# Nanobody substitutions against YhbS

The target was the predicted N-acetyltransferase YhbS from Streptococcus.

Target sequence: MIRKIRLSDATELHKLNRDCLGYDVPLSLTQNQLEKLMADPHHHFLVAEVDGRVIGYLHAQLYETLYFEPLWNLMALAVSADFQRQGIASDLMVACEALARQAKVAGIRVNSGISRGGAHAFYQKMGYEIRPDQKRFLKRFNDGDDRV

Starting nanobody, numbered sequentially rather than by an antibody scheme: EVQLVESGGGLVQAGGSLRLFCAASGFTFPGPLIAWLRQAPGKRREWVAYIYGDIIKDYADSVRDRFTISRDNAKNTVSLQMNSLKPEDTAIYFCAANENTNLSYSDDPDSYDHWGQGTQVTVSS

Computed backbone of the complex, before any changes:
């Protein structure tokens, strides 16, 4: 089942971020960000639930520039290892694409780490085009984390 | 314009099952967010379940393991299968739509801008 996100999902989403995406951060960071972003109309979340368990999620945000039509940017897609190969990631993406079309954005963009070959194959199967490689630069002003 | 017509209400014994139908028209797929809500005697309307397209759906905690919302796109119908019915499920059941498809307000009865006439469900003990 795919549903809207709830603030009470934060604990399970924190586990998915750690276990599936490799983000080891304090739970309080996840809780505070979720509360903030749920109130922001430019952020969109979908949760996959099986037998009352949160087993996957998707996060997208509005991505606007001065040089192309608005898109959604896929910030996260995670599915529990125990539930992979059951079409859950595909269902989350299809649901996201339906919402993006309803919002009348021109498409969805995603950046995926260069070493994530399985994720790359998944996005290509879903009809996403590979774009030229880019360098990613970061300057920290404190001990903050990197963004997805 | 969005139009909603409910059917399938009736009298059923506790522990029984009933299936409600909402004929939904005036849009093309995926259309609006469509929901079932209910109003028991002397109580406020409460959200029961919603569906957007045929895949995004959720349920109120009181019905989560007993009710199933589904959509038949060929017939433009949304249905609510209600199993293990309890006397507390006695209410007028409404099909409603939210044209803005805003998932953030999907469990708020006041967010729905189109309503059917309602269908009575009575669960006897």
């Amino acid at each position: 089942m795919i549903r809207k996100i709830r603030l009470s999902d934060a604990t399970e989403l924190h586990k998915l971020n750690r276990d599936c995406l490799g983000y080891d951060v304090p739970l309080s960071l996840t809780q505070n960000q979720l509360e903030k972003l749920m109130a922001d109309p430019h952020h969109h979340f979908l949760v996959a639930e099986v037998d009352g368990r949160v087993i996957g999620y998707l996060h997208a945000q509005l991505y606007e520039t001065l040089y192309f039509e608005p898109l959604w940017n896929l910030m996260a897609l995670a599915v529990s290892a125990d539930f992979q190969r059951q079409g859950i990631a595909s269902d989350l993406m299809v649901a996201c694409e339906a919402l993006a079309r309803q919002a009348k954005v021109a498409g969805i963009r995603v950046n995926s780490g260069i070493s994530r070959g399985g994720a790359h194959a998944f996005y290509q199967k879903m009809g996403y085009e590979i774009r030229p490689d880019q360098k990613r630069f970061l300057k920290r002003f404190n001990d903050g984390d990197d963004r997805v | 314009e969005v139009q909603l017509v409910e059917s399938g209400g009736g009298l059923v014994q506790a522990g029984g099952s009933l299936r409600l139908f909402c004929a939904a028209s005036g849009f093309t797929f995926p259309g609006p967010l469509i929901a079932w809500l209910r109003q028991a005697p002397g109580k406020r309307r409460e959200w029961v379940a919603y569906i957007y397209g045929d895949i995004i759906k959720d349920y109120a905690d009181s019905v989560r393991d007993r009710f199933t919302i589904s959509r038949d796109n060929a017939k433009n119908t949304v249905s609510l299968q209600m199993n293990s019915l309890k006397p507390e499920d006695t209410a007028i059941y409404f099909c409603a739509a939210n044209e803005n498809t805003n998932l953030s307000y999907s469990d708020d009865p006041d967010s729905y801008d189109h309503w059917g006439q309602g269908t009575q469900v009575t669960v006897s003990s």

All structures and changes in binding described here were computed, not measured.

## 1. L103V

In the nanobody's CDR3, Leu103 lay against target Lys4 and Leu99 and made a backbone hydrogen bond to Lys4. The verdict on L103V was reduced predicted binding, and the starting design remained the parent. The variant could not be placed reliably on the target, so it is only an inference that the shorter, β-branched valine fitted less well.

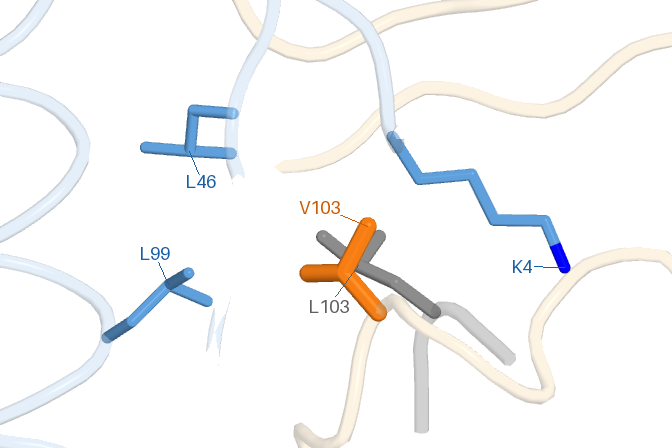
L103V near target Lys4, Leu46 and Leu99, with the old side chain gray, the new one orange and target residues blue. Only one of the repeated predictions is pictured each time, with dashes for its possible hydrogen bonds; the text goes by what most predictions agree on, which may be fewer bonds.

## 2. I56F and Y59W

This variant changed two CDR2 residues: Ile56, which rested on target Ala95 and Leu99, and Tyr59, which touched target Met1. Modelled binding was diminished, and the pair was dropped. No dependable arrangement emerged. Both side chains grew, so crowding was plausible, but neither could be singled out.

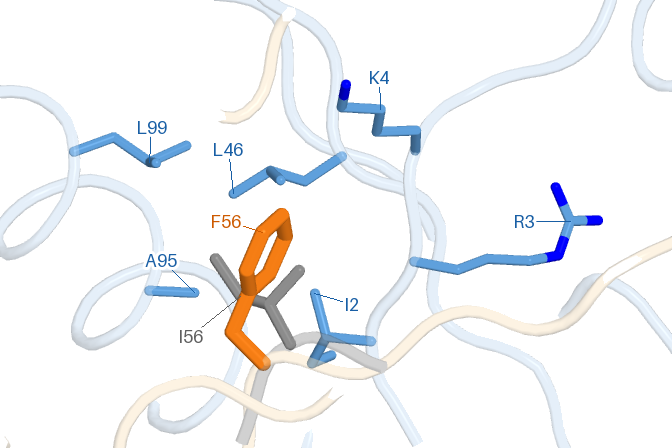
I56F among target Ile2, Arg3, Lys4, Leu46, Ala95 and Leu99.

## 3. P30I and Y59D

Pro30 in CDR1 had no consistent target contact, while nanobody Tyr59 lay against target Met1. Given both substitutions, the variant was expected to fall short of the parent and was set aside. Its position on the target was uncertain. Aspartate would cover a methionine poorly compared with an aromatic ring, although losing the proline could also have altered CDR1.

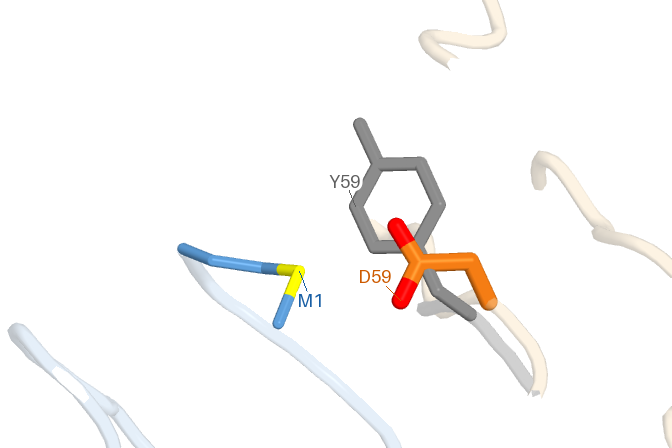
Y59D beside target Met1.

## 4. I55L

Ile55 in CDR2 touched target Ile2 on a strand and Asp91 and Ala95 on a helix. I55L was predicted to be beneficial for binding, and the variant became the parent. Leu55 kept the helix contacts, added target Val94 and formed a backbone-to-backbone hydrogen bond with Ile2. Moving the branch point away from the backbone probably let this hydrophobic side chain settle better against the helix.

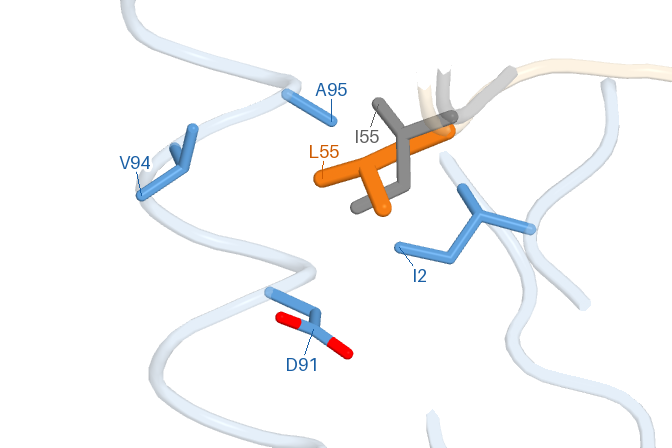
I55L with target Ile2, Asp91, Val94 and Ala95.

## 5. Y59V and E99H

Nanobody Tyr59 contacted target Met1, and Glu99 in CDR3 made a backbone hydrogen bond to target Gln102. The computed verdict was essentially unchanged binding, so the parent stayed. Val59 only grazed target Arg6, His99 scarcely reached Gln102, and nanobody Tyr52 lost its contacts with target Ala98. These losses did not explain the neutral result, though they suggested that the interactions were dispensable.

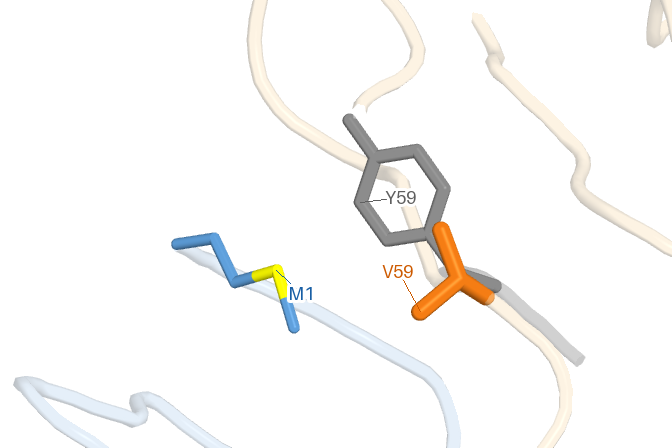
Y59V beside target Met1.

## 6. L103V

In the parent carrying Leu55, nanobody Leu103 leaned on target Lys4. Predicted binding was greatly diminished by L103V, which was discarded. There was no reliable placement from which to read new contacts. Valine may have lacked the reach of leucine or changed the shape of CDR3.

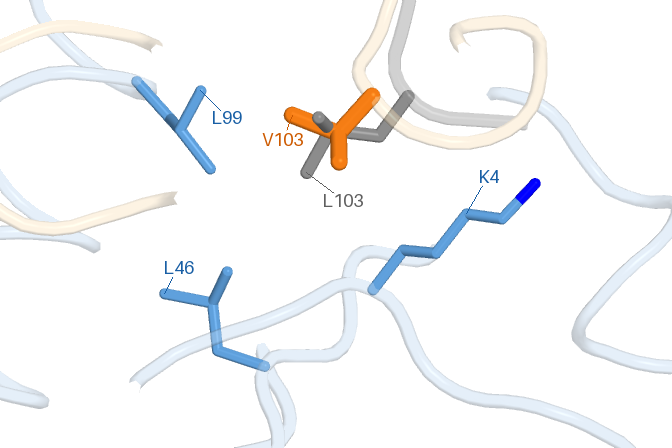
L103V near target Lys4, Leu46 and Leu99.

## 7. K57R

Lys57 in CDR2 lay along target Met1, and its backbone hydrogen-bonded with that of target Ile2. With K57R, the variant was expected to roughly equal the parent and was not retained. Arg57 preserved both interactions, although nanobody Leu55 lost its hydrogen bond to Ile2. Either long, positive side chain apparently served, as might be expected where the bond comes from the backbone.

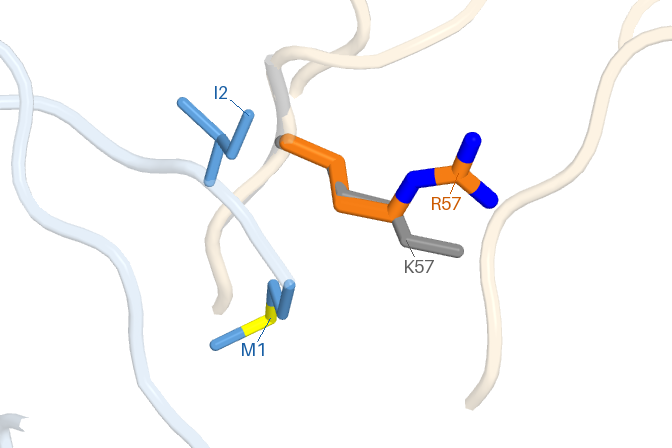
K57R alongside target Met1 and Ile2.

## 8. D58E and S104T

Asp58 in CDR2 touched target Arg3 and formed a salt bridge with Arg6, while Ser104 in CDR3 brushed target Lys4 and Met38. The pair was predicted to be highly detrimental and was dropped. No trustworthy arrangement was found. Glutamate's extra length may have misplaced the charge, or threonine's branch may have strained the loop, but their effects could not be separated.

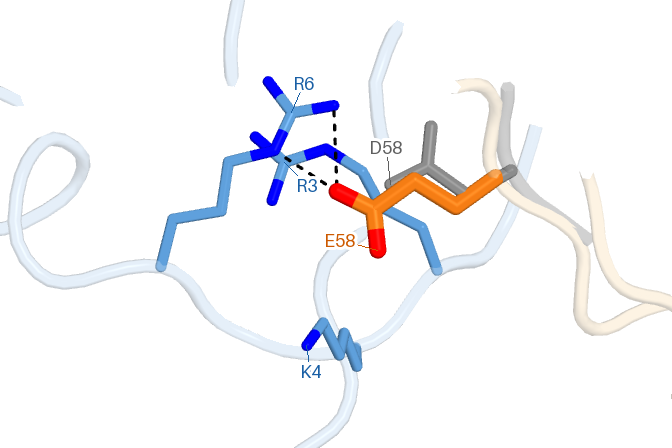
D58E near target Arg3, Lys4 and Arg6.

## 9. S104L

Nanobody Ser104 made only glancing contact with target Lys4 and Met38. The prediction for S104L was about the same binding, and serine stayed. Leu104 rested on Met38 and made a backbone hydrogen bond to Lys4, while nanobody Leu55 lost its bond to target Ile2. The position seemed to have room for a larger side chain without rewarding it.

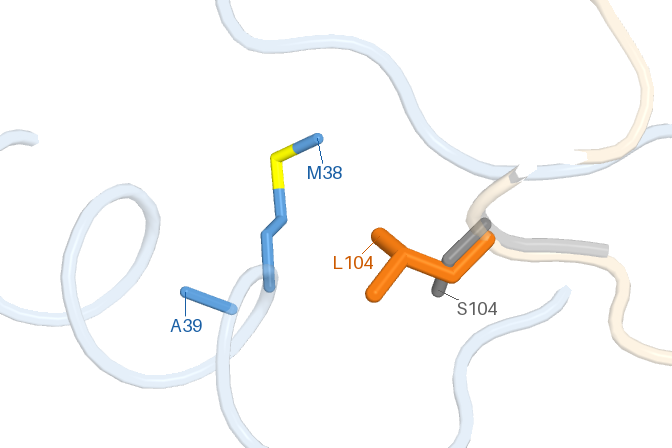
S104L beside target Met38 and Ala39.

## 10. Y52F

Tyr52 in CDR2 sat on target Ala98 and Leu99 and hydrogen-bonded to the Ala98 backbone. Modelled binding was enhanced by Y52F, which joined I55L in the parent. Phe52 gave up the hydrogen bond but touched target Gln102 as well as Ala98 and Leu99. The bond between nanobody Leu55 and target Ile2 also disappeared. This largely nonpolar stretch of helix probably suited a ring with no hydroxyl to bury.

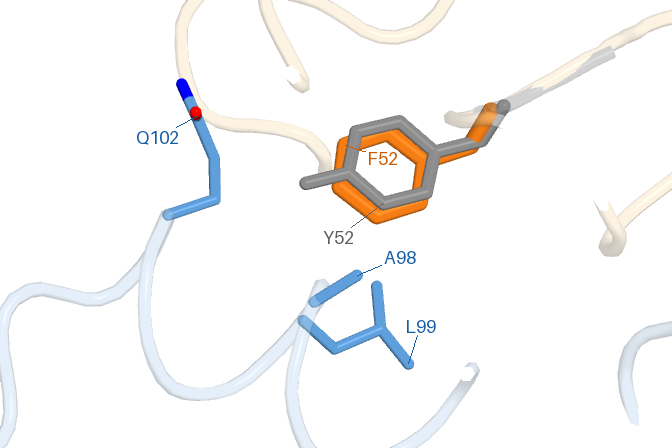
Y52F against target Ala98, Leu99 and Gln102.

## 11. D58S

Nanobody Asp58 lay against target Arg3 and paired its charge with target Arg6. Given D58S, the variant was expected to fall far below the parent, so aspartate stayed. The complex could not be modelled with confidence. Serine cannot form the salt bridge, which suggested that a negative charge beside these arginines mattered greatly. The earlier glutamate variant hinted that length mattered too, though it carried another substitution.

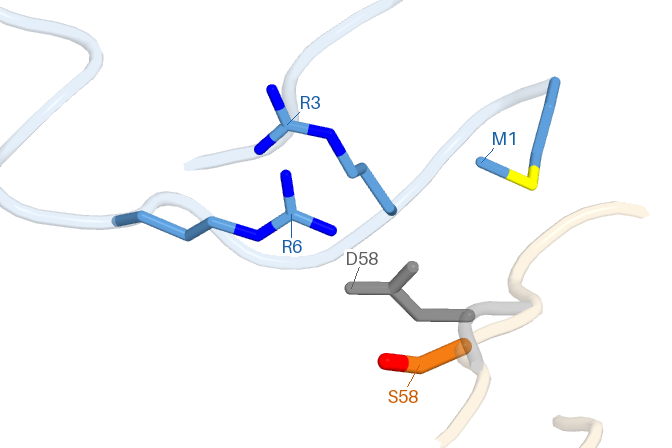
D58S near target Met1, Arg3 and Arg6.

## 12. G31L and F52M

Gly31 in CDR1 just reached target Gln102, and nanobody Phe52 covered target Ala98, Leu99 and Gln102. The pair was computed to be detrimental to binding and was not kept. Leu31 touched Ala98 and made a backbone hydrogen bond to Gln102, but Met52 contacted only Leu99. Elsewhere in the nanobody, Leu55 left target Ala95, Leu103 left target Leu99, and Arg64 gained a salt bridge with target Glu49. Flexible methionine may have covered the helix less well than a ring, or the bulk of Leu31 may have shifted the fit.

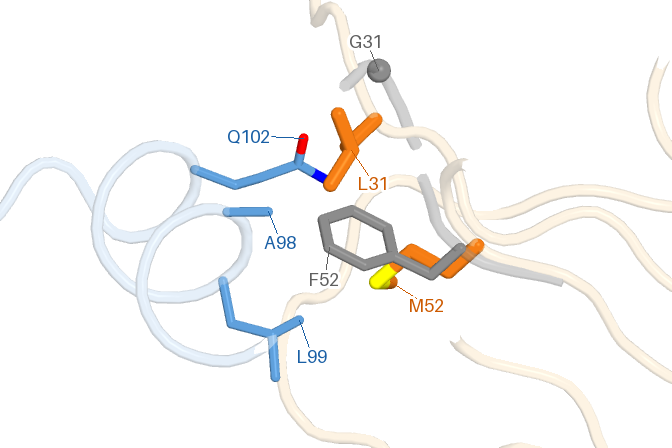
F52M and G31L with target Ala98, Leu99 and Gln102.

## 13. L103V

In the parent carrying Phe52, nanobody Leu103 touched target Leu99. The verdict on L103V was weaker predicted binding, and leucine stayed. Val103 contacted both target Lys4 and Leu99, nanobody Pro30 reached target Arg101 and Gln102, and nanobody Asp107 settled against Lys4. The added contacts did not explain the decline, but valine had now fared poorly in three parents, perhaps because β-branching disfavored the loop's conformation.

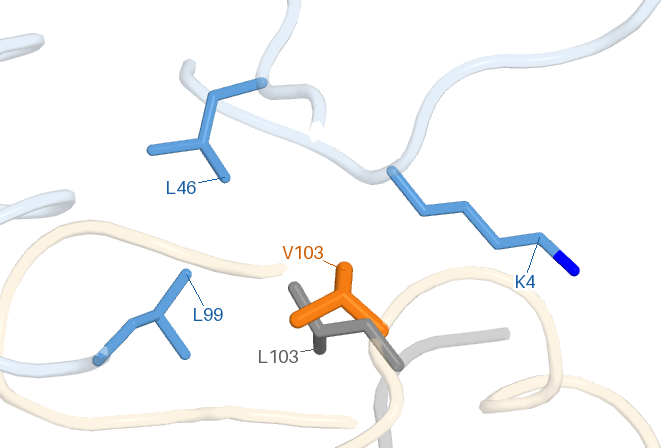
L103V near target Lys4, Leu46 and Leu99.

## 14. K57R and Y105K

Nanobody Lys57 shared a backbone hydrogen bond with target Ile2, and Tyr105 in CDR3 had no persistent target contact. Predicted binding was enhanced, and both substitutions were carried forward. Arg57 kept the bond and added contact with target Met1, Lys105 found no steady partner, and nanobody Leu103 lost contact with target Leu99. K57R alone had been neutral in an earlier parent, so the gain could have come from arginine in its new setting, an indirect effect of Lys105, or both.

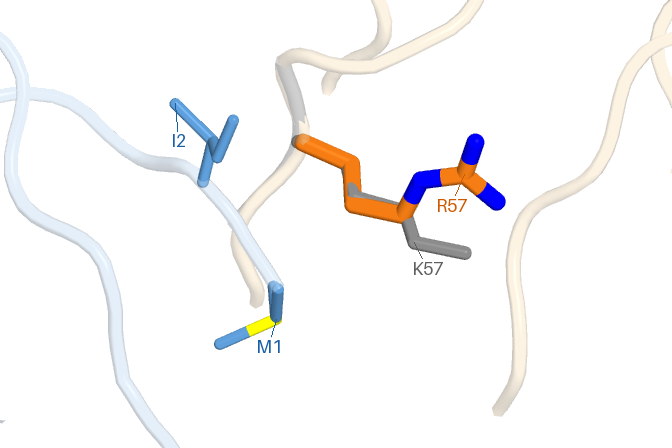
K57R alongside target Met1 and Ile2.

## 15. S104L

Nanobody Ser104 now made a backbone hydrogen bond to target Lys4. With S104L, the variant was expected to roughly match the parent and was not adopted. Leu104 kept the bond and reached target Met38, while nanobody Pro30 gained contact with target Gln102. As before, covering Met38 appeared to add little.

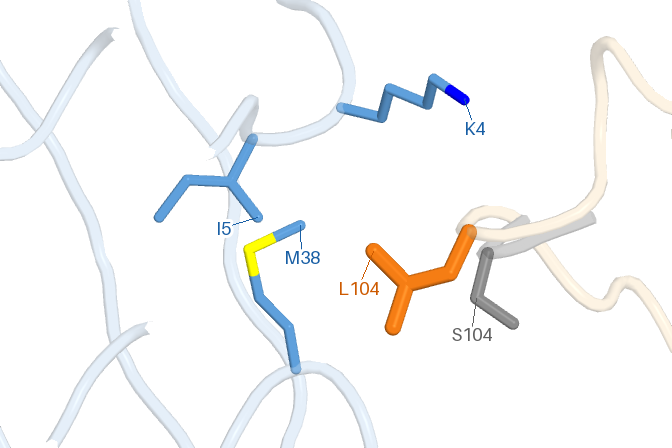
S104L near target Lys4, Ile5 and Met38.

## The resulting design

The best design was variant 14, carrying Y52F, I55L, K57R and Y105K. It was predicted to bind far better than the start, with moderate confidence in the modelled interface.

Final sequence: EVQLVESGGGLVQAGGSLRLFCAASGFTFPGPLIAWLRQAPGKRREWVAYIFGDLIRDYADSVRDRFTISRDNAKNTVSLQMNSLKPEDTAIYFCAANENTNLSKSDDPDSYDHWGQGTQVTVSS

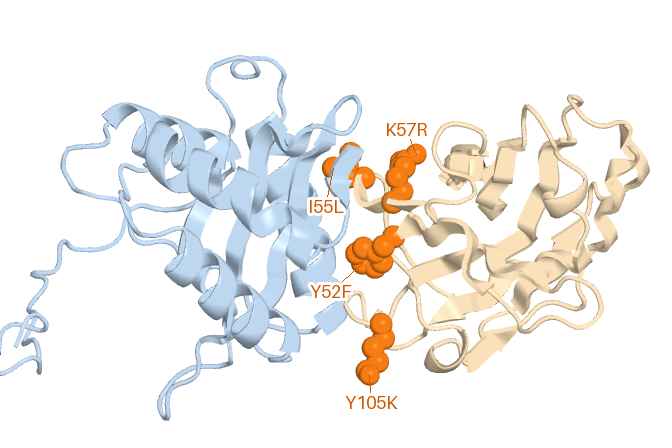
The final complex, with the target pale blue, the nanobody pale orange and side chains that differ from the start as orange spheres.

## What the target wants

The predictions favored an interface carried mainly by CDR2. Against the target helix from Asp91 to Gln102, they favored hydrophobic nanobody side chains: phenylalanine over tyrosine at 52 and leucine over isoleucine at 55, alongside the original Ile56. Along the target's N-terminal segment, they favored a long residue at nanobody position 57, pairing its backbone with target Ile2, and aspartate at 58, bridging to target Arg6. Nanobody Tyr50, Leu103, Ser104 and Asp107 surrounded target Lys4 with hydrogen bonds, packing and a salt bridge.

The clearest substitutions to avoid were serine at 58 and valine at 103. I56F with Y59W, P30I with Y59D, D58E with S104T, and G31L with F52M were also disfavored, though tested only as pairs. Extra contacts alone, such as leucine at 104 reaching target Met38, did not ensure better predicted binding.